Client: The target is a putative transposase N-terminal domain-containing protein from Haloferacaceae.

Target sequence: MEMEVIRTVKVKLDVPEQRRDALHQTADQFRYCANQTSEWAWRDSSNEYCVTSKEKAEDALYDRLREETDLTANLVQKGIRRAVEAVKSGVKAWKRGDRTSQPHFDS

Starting binder: DDDDDFDDDIDYVAILVDRYDEDGDYVGMRVWAVFFSKSEVKDFIKDLDFKNLPDGTYEVTVILVDKDGNEKEFTTIVDVNN

Co-folded model of the target and the binder:
């Protein structure tokens, strides 16, 4: 069953313009958490030693990322966990013979 | 079943859209952070625009954060077949 939604980002832009810097900062900090986690988990190896454990990533990075950002605990955890999911998917692609690179989370 | 506690205390809303491919593998996300009233969040959710998105399964997570740091979270699954 297909689903379409016709009002999205434009509604957001109409409301937050006076708060634009704060909104961009939150989104940037979330992506920062995800990208820092991706870099840490990817290990610069040819996917041979990537970390795919969400728990290990949280244990290693959570406190630092909380100190570096203004995000809530939940948002930091979600950023870490999403990055690990992307690393896991990259490892699966590498095992299939597909192109692989460190996951990167763009704006 | 909405949360009436968030009308005047919402600090921001985080919206995460996670894409999964046909094999169920996670292939990307987008994140927006917006400043909404409760009514704007409800309208945003109803009016999410998935046209022009690649076919796939999307997990949409909305997290409302109040000024005290309390959170309320909603998640829904949307299948896109253009």
């Amino acid at each position: 069953m297909e689903m379409e939604v016709i009002r999205t980002v434009k509604v957001k832009l109409d409301v937050p313009e006076q708060r634009r810097d704060a909104l961009h900062q939150t989104a940037d900090q979330f992506r920062y958490c995800a990208n820092q986690t991706s870099e840490w988990a990817w290990r610069d190896s040819s996917n041979e030693y990537c970390v795919t454990s969400k728990e290990k990533a949280e244990d290693a990075l959570y406190d630092r990322l909380r100190e570096e950002t203004d995000l809530t605990a939940n948002l930091v955890q979600k950023g870490i966990r999403r990055a690990v999911e992307a690393v896991k998917s990259g490892v699966k692609a590498w095992k299939r013979g597909d192109r692989t690179s460190q996951p990167h989370f763009d704006s | 079943d909405d949360d009436d506690d968030f009308d005047d205390d919402i600090d921001y809303v985080a919206i995460l859209v996670d894409r999964y491919d046909e094999d169920g593998d996670y292939v990307g996300m987008r994140v927006w952070a917006v400043f909404f009233s409760k009514s704007e969040v409800k309208d945003f959710i109803k009016d999410l625009d998935f046209k022009n998105l690649p076919d796939g399964t999307y997990e949409v997570t909305v997290i409302l954060v109040d000024k005290d740091g309390n959170e309320k979270e909603f998640t829904t699954i949307v299948d896109v077949n253009n």

Consultant: Every structure and binding effect discussed here is a computer prediction, not a measurement.

Client: What does F50E do?

Consultant: It is predicted to destabilize the complex. The swap replaces an aromatic loop residue of the binder with an acidic one. Neither version docks reliably, so contacts cannot explain the difference. The starting design remains the parent sequence.

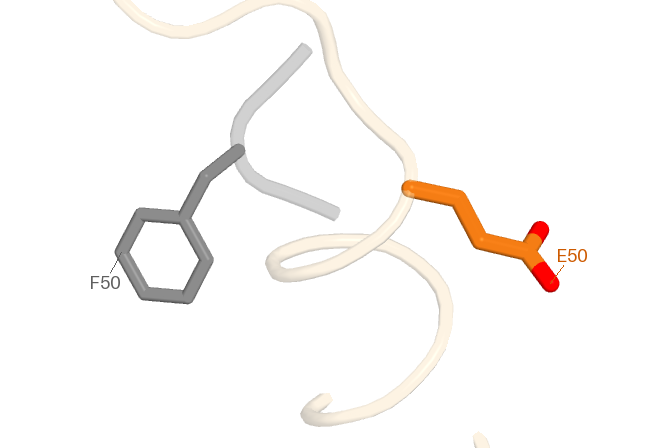
F50E, with the old binder overlaid on the new pose, the old side chain gray and the new one orange; target residues, blue in these close-ups, are too distant to appear. Only one of the repeated predictions is pictured each time, with dashes for its possible hydrogen bonds; the text follows the consensus of the predictions, so the two can differ.

Client: And D18Q, in the binder's first strand?

Consultant: This swap is also predicted to destabilize the complex and is dropped. Glutamine removes a negative charge and lengthens the side chain, but the placement on the target is uncertain either way.

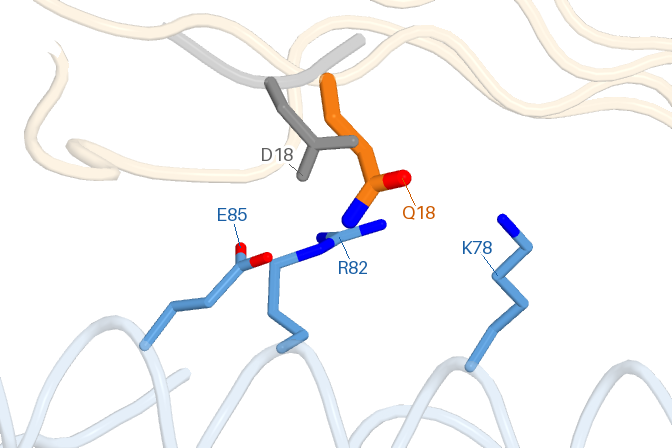
D18Q with target residues Lys78, Arg82 and Glu85.

Client: What about M29Y/G69Y?

Consultant: The pair is predicted to destabilize the complex, so neither is kept. It puts bulky tyrosines into the binder's second and fourth strands. With no dependable pose and both swaps made together, neither can be singled out.

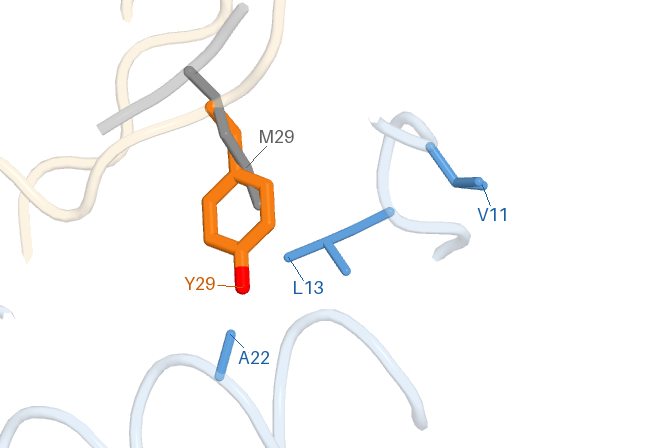
M29Y with target residues Val11, Leu13 and Ala22, the old binder overlaid on the new pose.

Client: How does E73D fare?

Consultant: The prediction is a destabilized complex, and the parent sequence stands. This fourth-strand swap keeps the charge while shortening its reach. The docking is still too uncertain to suggest a cause.

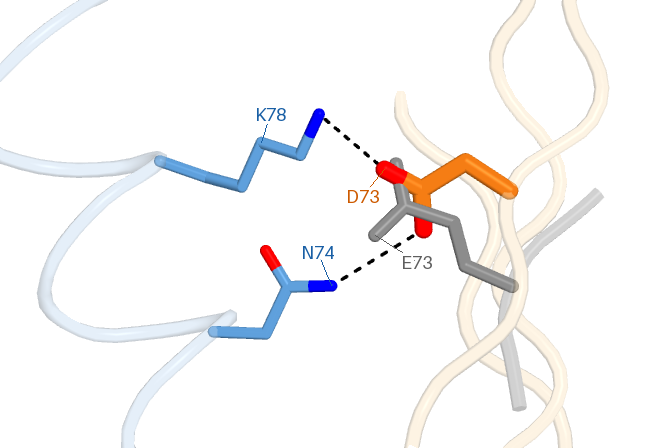
E73D with target residues Asn74 and Lys78.

Client: What happens with R30T?

Consultant: It is predicted to stabilize the complex, and this variant becomes the parent sequence. The binder now has a credible pose, although its Thr30, in the second strand, only grazes the target's Arg7. That contact explains little. Threonine favors strands, and removing a long, positive side chain may ease the approach to a target arginine.

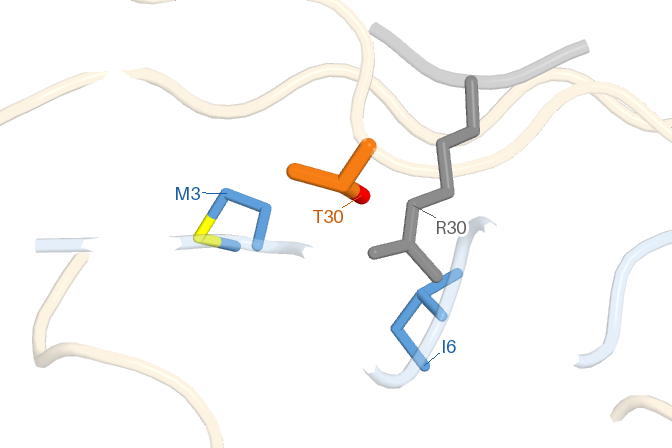
R30T with target residues Met3 and Ile6.

Client: And L16R/Y26H on that background?

Consultant: Together they are predicted to destabilize the complex strongly, and both are discarded. In the parent sequence, the binder's first-strand Leu16 rests against target Phe30. Its loop residue Tyr26 lies against target Arg82, Glu85 and Ala86 and hydrogen-bonds to the backbone of Ser89.

The variant loses any reliable pose. Arginine brings charge to a hydrophobic contact, and histidine lacks tyrosine's reach, so either could be responsible.

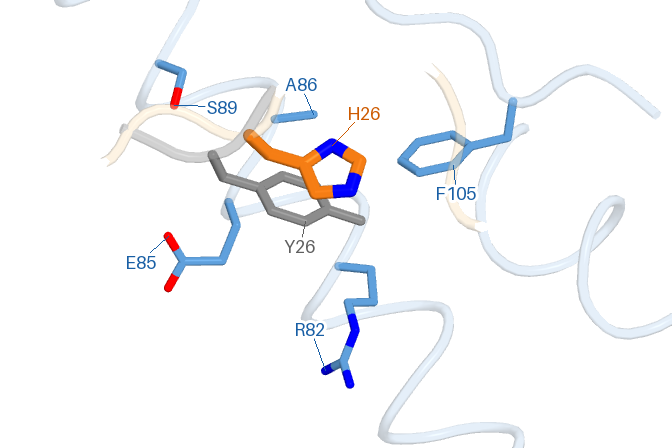
Y26H with target residues Arg82, Glu85, Ala86, Ser89 and Phe105, the variant overlaid on the earlier pose.

Client: What does L16I give?

Consultant: It is predicted to stabilize the complex and is carried forward. Like leucine, the binder's Ile16 sits against target Phe30, but its branching near the backbone suits a strand better, which may help.

Contacts also change elsewhere. Binder Tyr12 trades target Leu75 for Leu23, binder Tyr26 picks up target Met3, and binder Val27 forms a backbone hydrogen bond with target Glu4. Meanwhile, binder Trp32 leaves target Thr26 and Phe30. The benefit may come from this resettling.

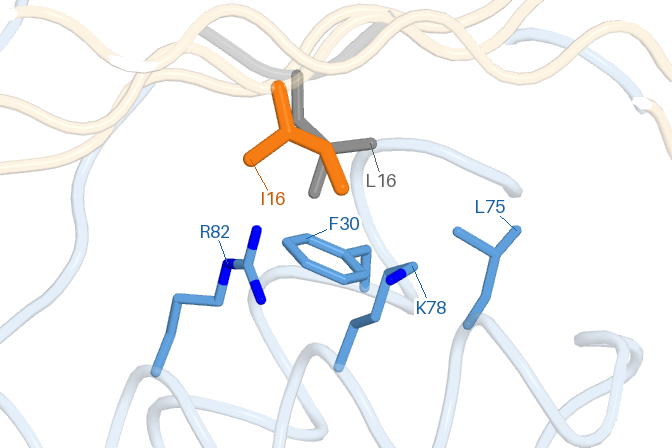
L16I with target residues Phe30, Leu75, Lys78 and Arg82.

Client: What about D47N, in the binder's second helix?

Consultant: Neutralizing that charge is predicted to destabilize the complex, so the aspartate stays. Binder Asp47 only brushes target Val9, and Asn47 makes no lasting contact, so the effect looks indirect.

The pose shifts. Binder Thr30 and Phe35 gain contacts with target Thr8 and Ala22, respectively, and binder Tyr12 returns from target Leu23 to Leu75. Binder Asp11 loses its salt bridge and hydrogen bond to target Arg19, which is plausibly the costly part.

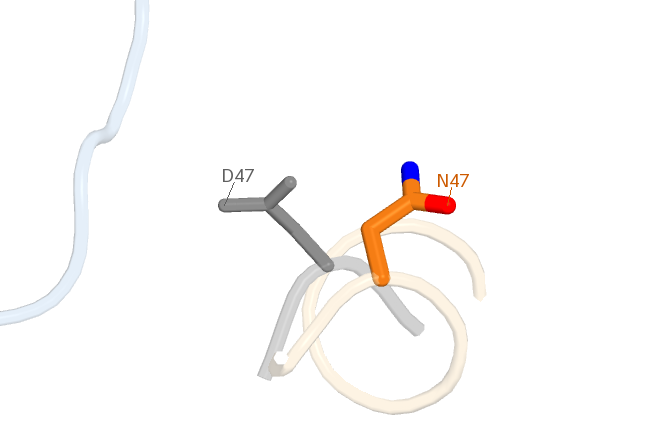
D47N, with the old binder overlaid on the new pose and no target residue near enough to draw.

Client: How does V34L/I63V come out?

Consultant: A large destabilization of the complex is predicted, and the parent sequence is unchanged. The binder's second-strand Val34 nestles against target Leu13 and Leu23, while its third-strand Ile63 leans on target Lys78. The variant has no trustworthy pose. Leucine might crowd the first site, or valine underfill the second; the pair does not tell us which.

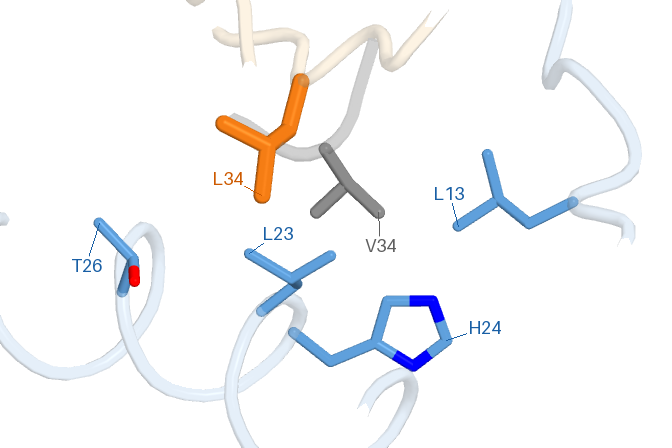
V34L with target residues Leu13, Leu23, His24 and Thr26, the variant overlaid on the earlier pose.

Client: And T30Y?

Consultant: Tyrosine there is predicted to destabilize the complex, so threonine is retained. In the current parent sequence, binder Thr30 hydrogen-bonds to the backbone of target Ile6. Tyr30 replaces that bond with packing against the same residue, and the binder shifts.

Binder Trp32 regains target Phe30 and meets Leu75, but the contacts that binder Tyr12, Tyr26 and Val27 gained with L16I disappear. Since threonine fares better than both arginine and tyrosine, this position seems to favor a compact side chain that can hydrogen-bond close to the strand.

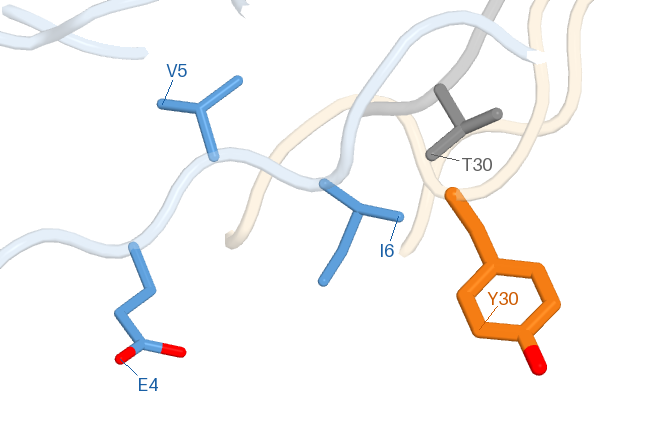
T30Y with target residues Glu4, Val5 and Ile6.

Client: What is the effect of D11W/W32V?

Consultant: This variant is predicted to destabilize the complex severely and is set aside. The binder's first-strand Asp11 makes a salt bridge and a backbone hydrogen bond with target Arg19, and its second-strand Trp32 touches target Thr8. After the swaps, no convincing pose remains. Tryptophan cannot form that salt bridge, which offers one explanation, but the smaller residue at position 32 could also contribute.

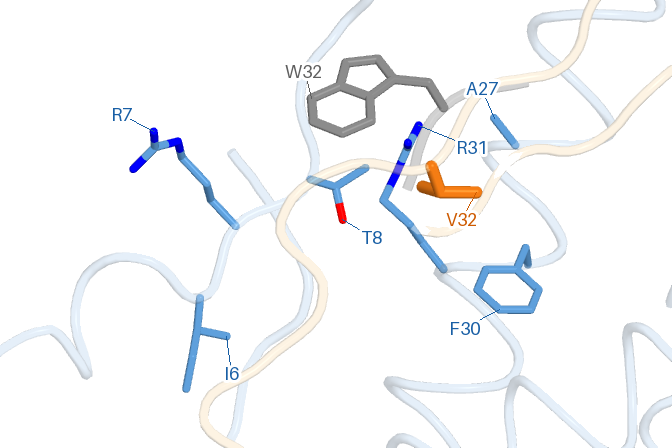
W32V with target residues Ile6, Arg7, Thr8, Ala27, Phe30 and Arg31.

Client: What about V31L?

Consultant: On its own, it is predicted to destabilize the complex sharply, so valine stays. The binder's Val31, in the second strand, presses against target Phe30 and makes a backbone hydrogen bond with target Arg31. With leucine, the docking becomes unreliable. Both residues are hydrophobic, so shape is the likely issue: leucine is longer and lacks valine's strand-favoring branch point.

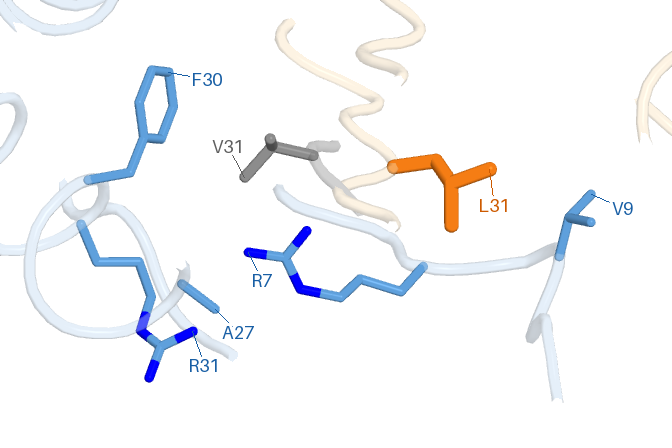
V31L with target residues Arg7, Val9, Ala27, Phe30 and Arg31.

Client: And M29K?

Consultant: Lysine is predicted to destabilize the complex greatly and is not adopted. Binder Met29 lies among target Phe30, Arg82 and Phe105, while its backbone pairs with that of target Glu4. The variant has no clear pose. A positive charge is probably unwelcome between aromatic rings and beside an arginine.

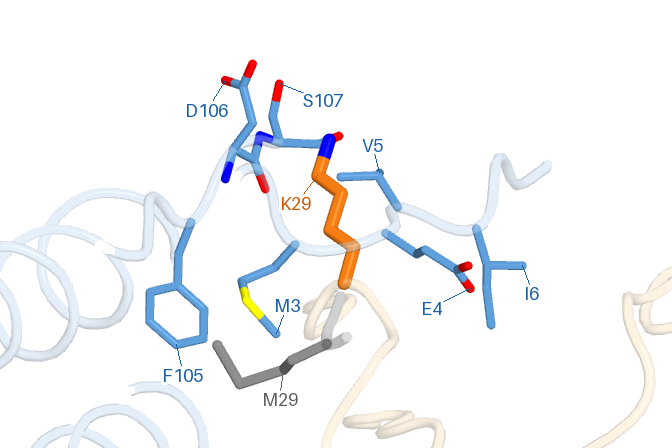
M29K with target residues Met3, Glu4, Val5, Ile6, Phe105, Asp106 and Ser107, the variant overlaid on the earlier pose.

Client: What does M29F/F35V do?

Consultant: The pair is predicted to stabilize the complex strongly, giving a new parent sequence. Binder Phe29 keeps methionine's contacts with target Phe30, Arg82 and Phe105 and adds Arg31 and Ala34, though the backbone bond to Glu4 goes. In the loop after that strand, binder Phe35 touched target Val11, whereas Val35 fits against target Arg19 and Leu23.

Binder Ile16 also reaches target Arg82, binder Thr30 meets target Ser107, and binder Val31 pairs with that serine's backbone. Binder Arg19 gives up a salt bridge with target Glu4, and binder Tyr26 leaves target Met3 and Phe105.

A nonpolar ring may fill the pocket better, and valine may allow a closer approach, but the credit belongs to the pair. The earlier tyrosine at position 29 came with another swap and no dependable pose, so it says little about this pocket.

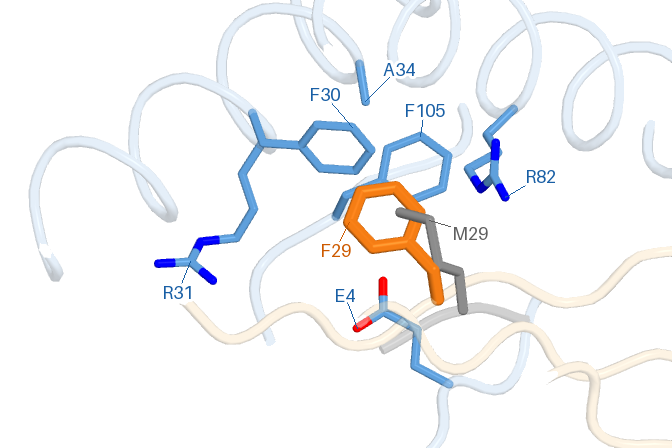
M29F with target residues Glu4, Phe30, Arg31, Ala34, Arg82 and Phe105.

Client: How about D7T/W32I?

Consultant: It is predicted to leave the stability of the complex about the same, and the parent sequence stands. Position 7, in the binder's first helix, makes no sustained target contact with either side chain. Binder Trp32 now rests on target Val9, whereas Ile32 touches target Ile6 and Lys10, apparently an even trade.

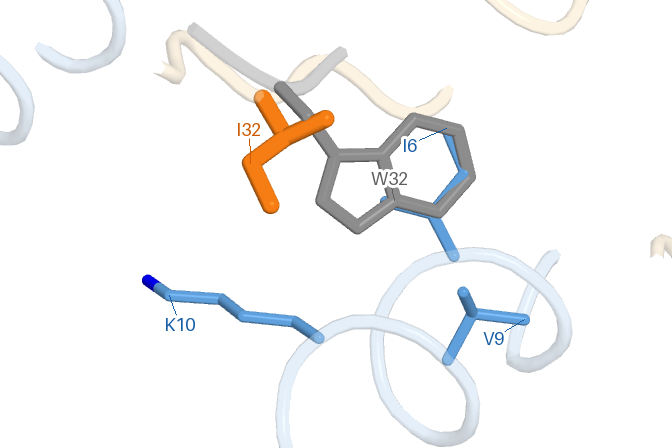
W32I with target residues Ile6, Val9 and Lys10.

Client: And A14V, in the first strand?

Consultant: No appreciable change in stability is predicted, so alanine stays. Binder Ala14 barely reaches target Leu75, and the larger valine packs against it. However, binder Tyr12 loses its contact with target Thr26, which may cancel the gain.

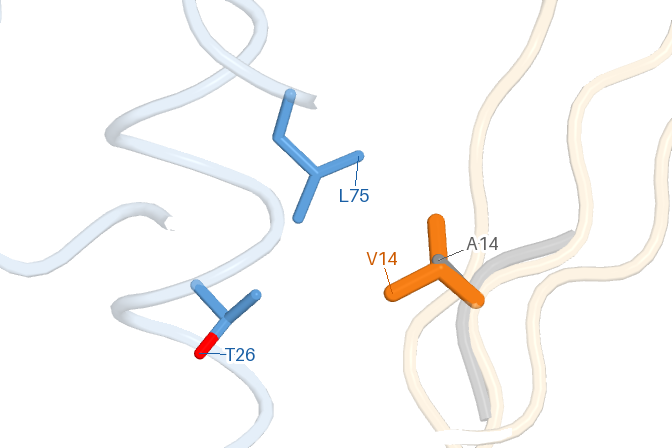
A14V with target residues Thr26 and Leu75.

Client: What does W32I do alone?

Consultant: It too is predicted to leave the complex about as stable, and it is not kept. Binder Ile32 loses tryptophan's contact with target Val9 and finds no consistent replacement, while binder Thr30 gains a hydrogen bond to the backbone of target Ser107. The large ring appears dispensable in this background.

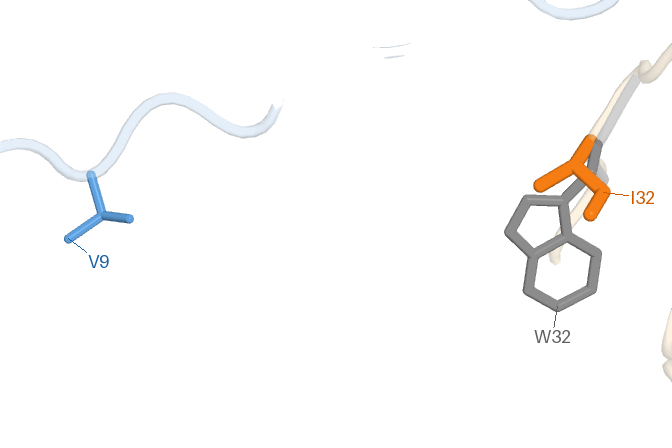
W32I with target residue Val9.

Client: Which design is best overall?

Consultant: The one carrying L16I/M29F/R30T/F35V. It is predicted to form a far more stable complex than the starting design, with a well-defined interface.

Final binder: DDDDDFDDDIDYVAIIVDRYDEDGDYVGFTVWAVVFSKSEVKDFIKDLDFKNLPDGTYEVTVILVDKDGNEKEFTTIVDVNN

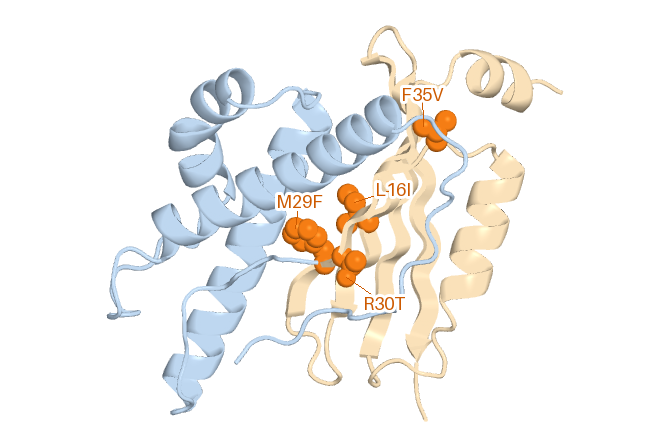
The final complex, with the target pale blue, the binder pale orange and the side chains that differ from the start as orange spheres.

Client: What does this target want from a binder?

Consultant: The predictions favor a closely fitted hydrophobic strand surface around the target's Phe30. On the binder, that means isoleucine at 16, valine at 31, and a large nonpolar residue at 29 that also reaches target Phe105. Phenylalanine serves there when paired with valine at 35. Binder Tyr12, Ala33 and Val35 cover target Leu23, and binder Tyr26 lies along the target helix from Arg82 to Ser89. A small hydroxyl side chain suits binder position 30, where threonine hydrogen-bonds to target Ser107 and the backbone of Val5.

Around this core, the modelled interface pairs binder acids with target bases: Asp11 with Arg19, Asp18 with Arg82, Asp25 with Lys92 and Arg96, and Glu73 with Lys78. These look worth keeping, though none was changed alone in a reliably docked design.

Binder positions 7, 14 and 32 tolerate some change. The predictions argue against lysine at 29, long or bulky residues at 30, and even the modest step from valine to leucine at 31.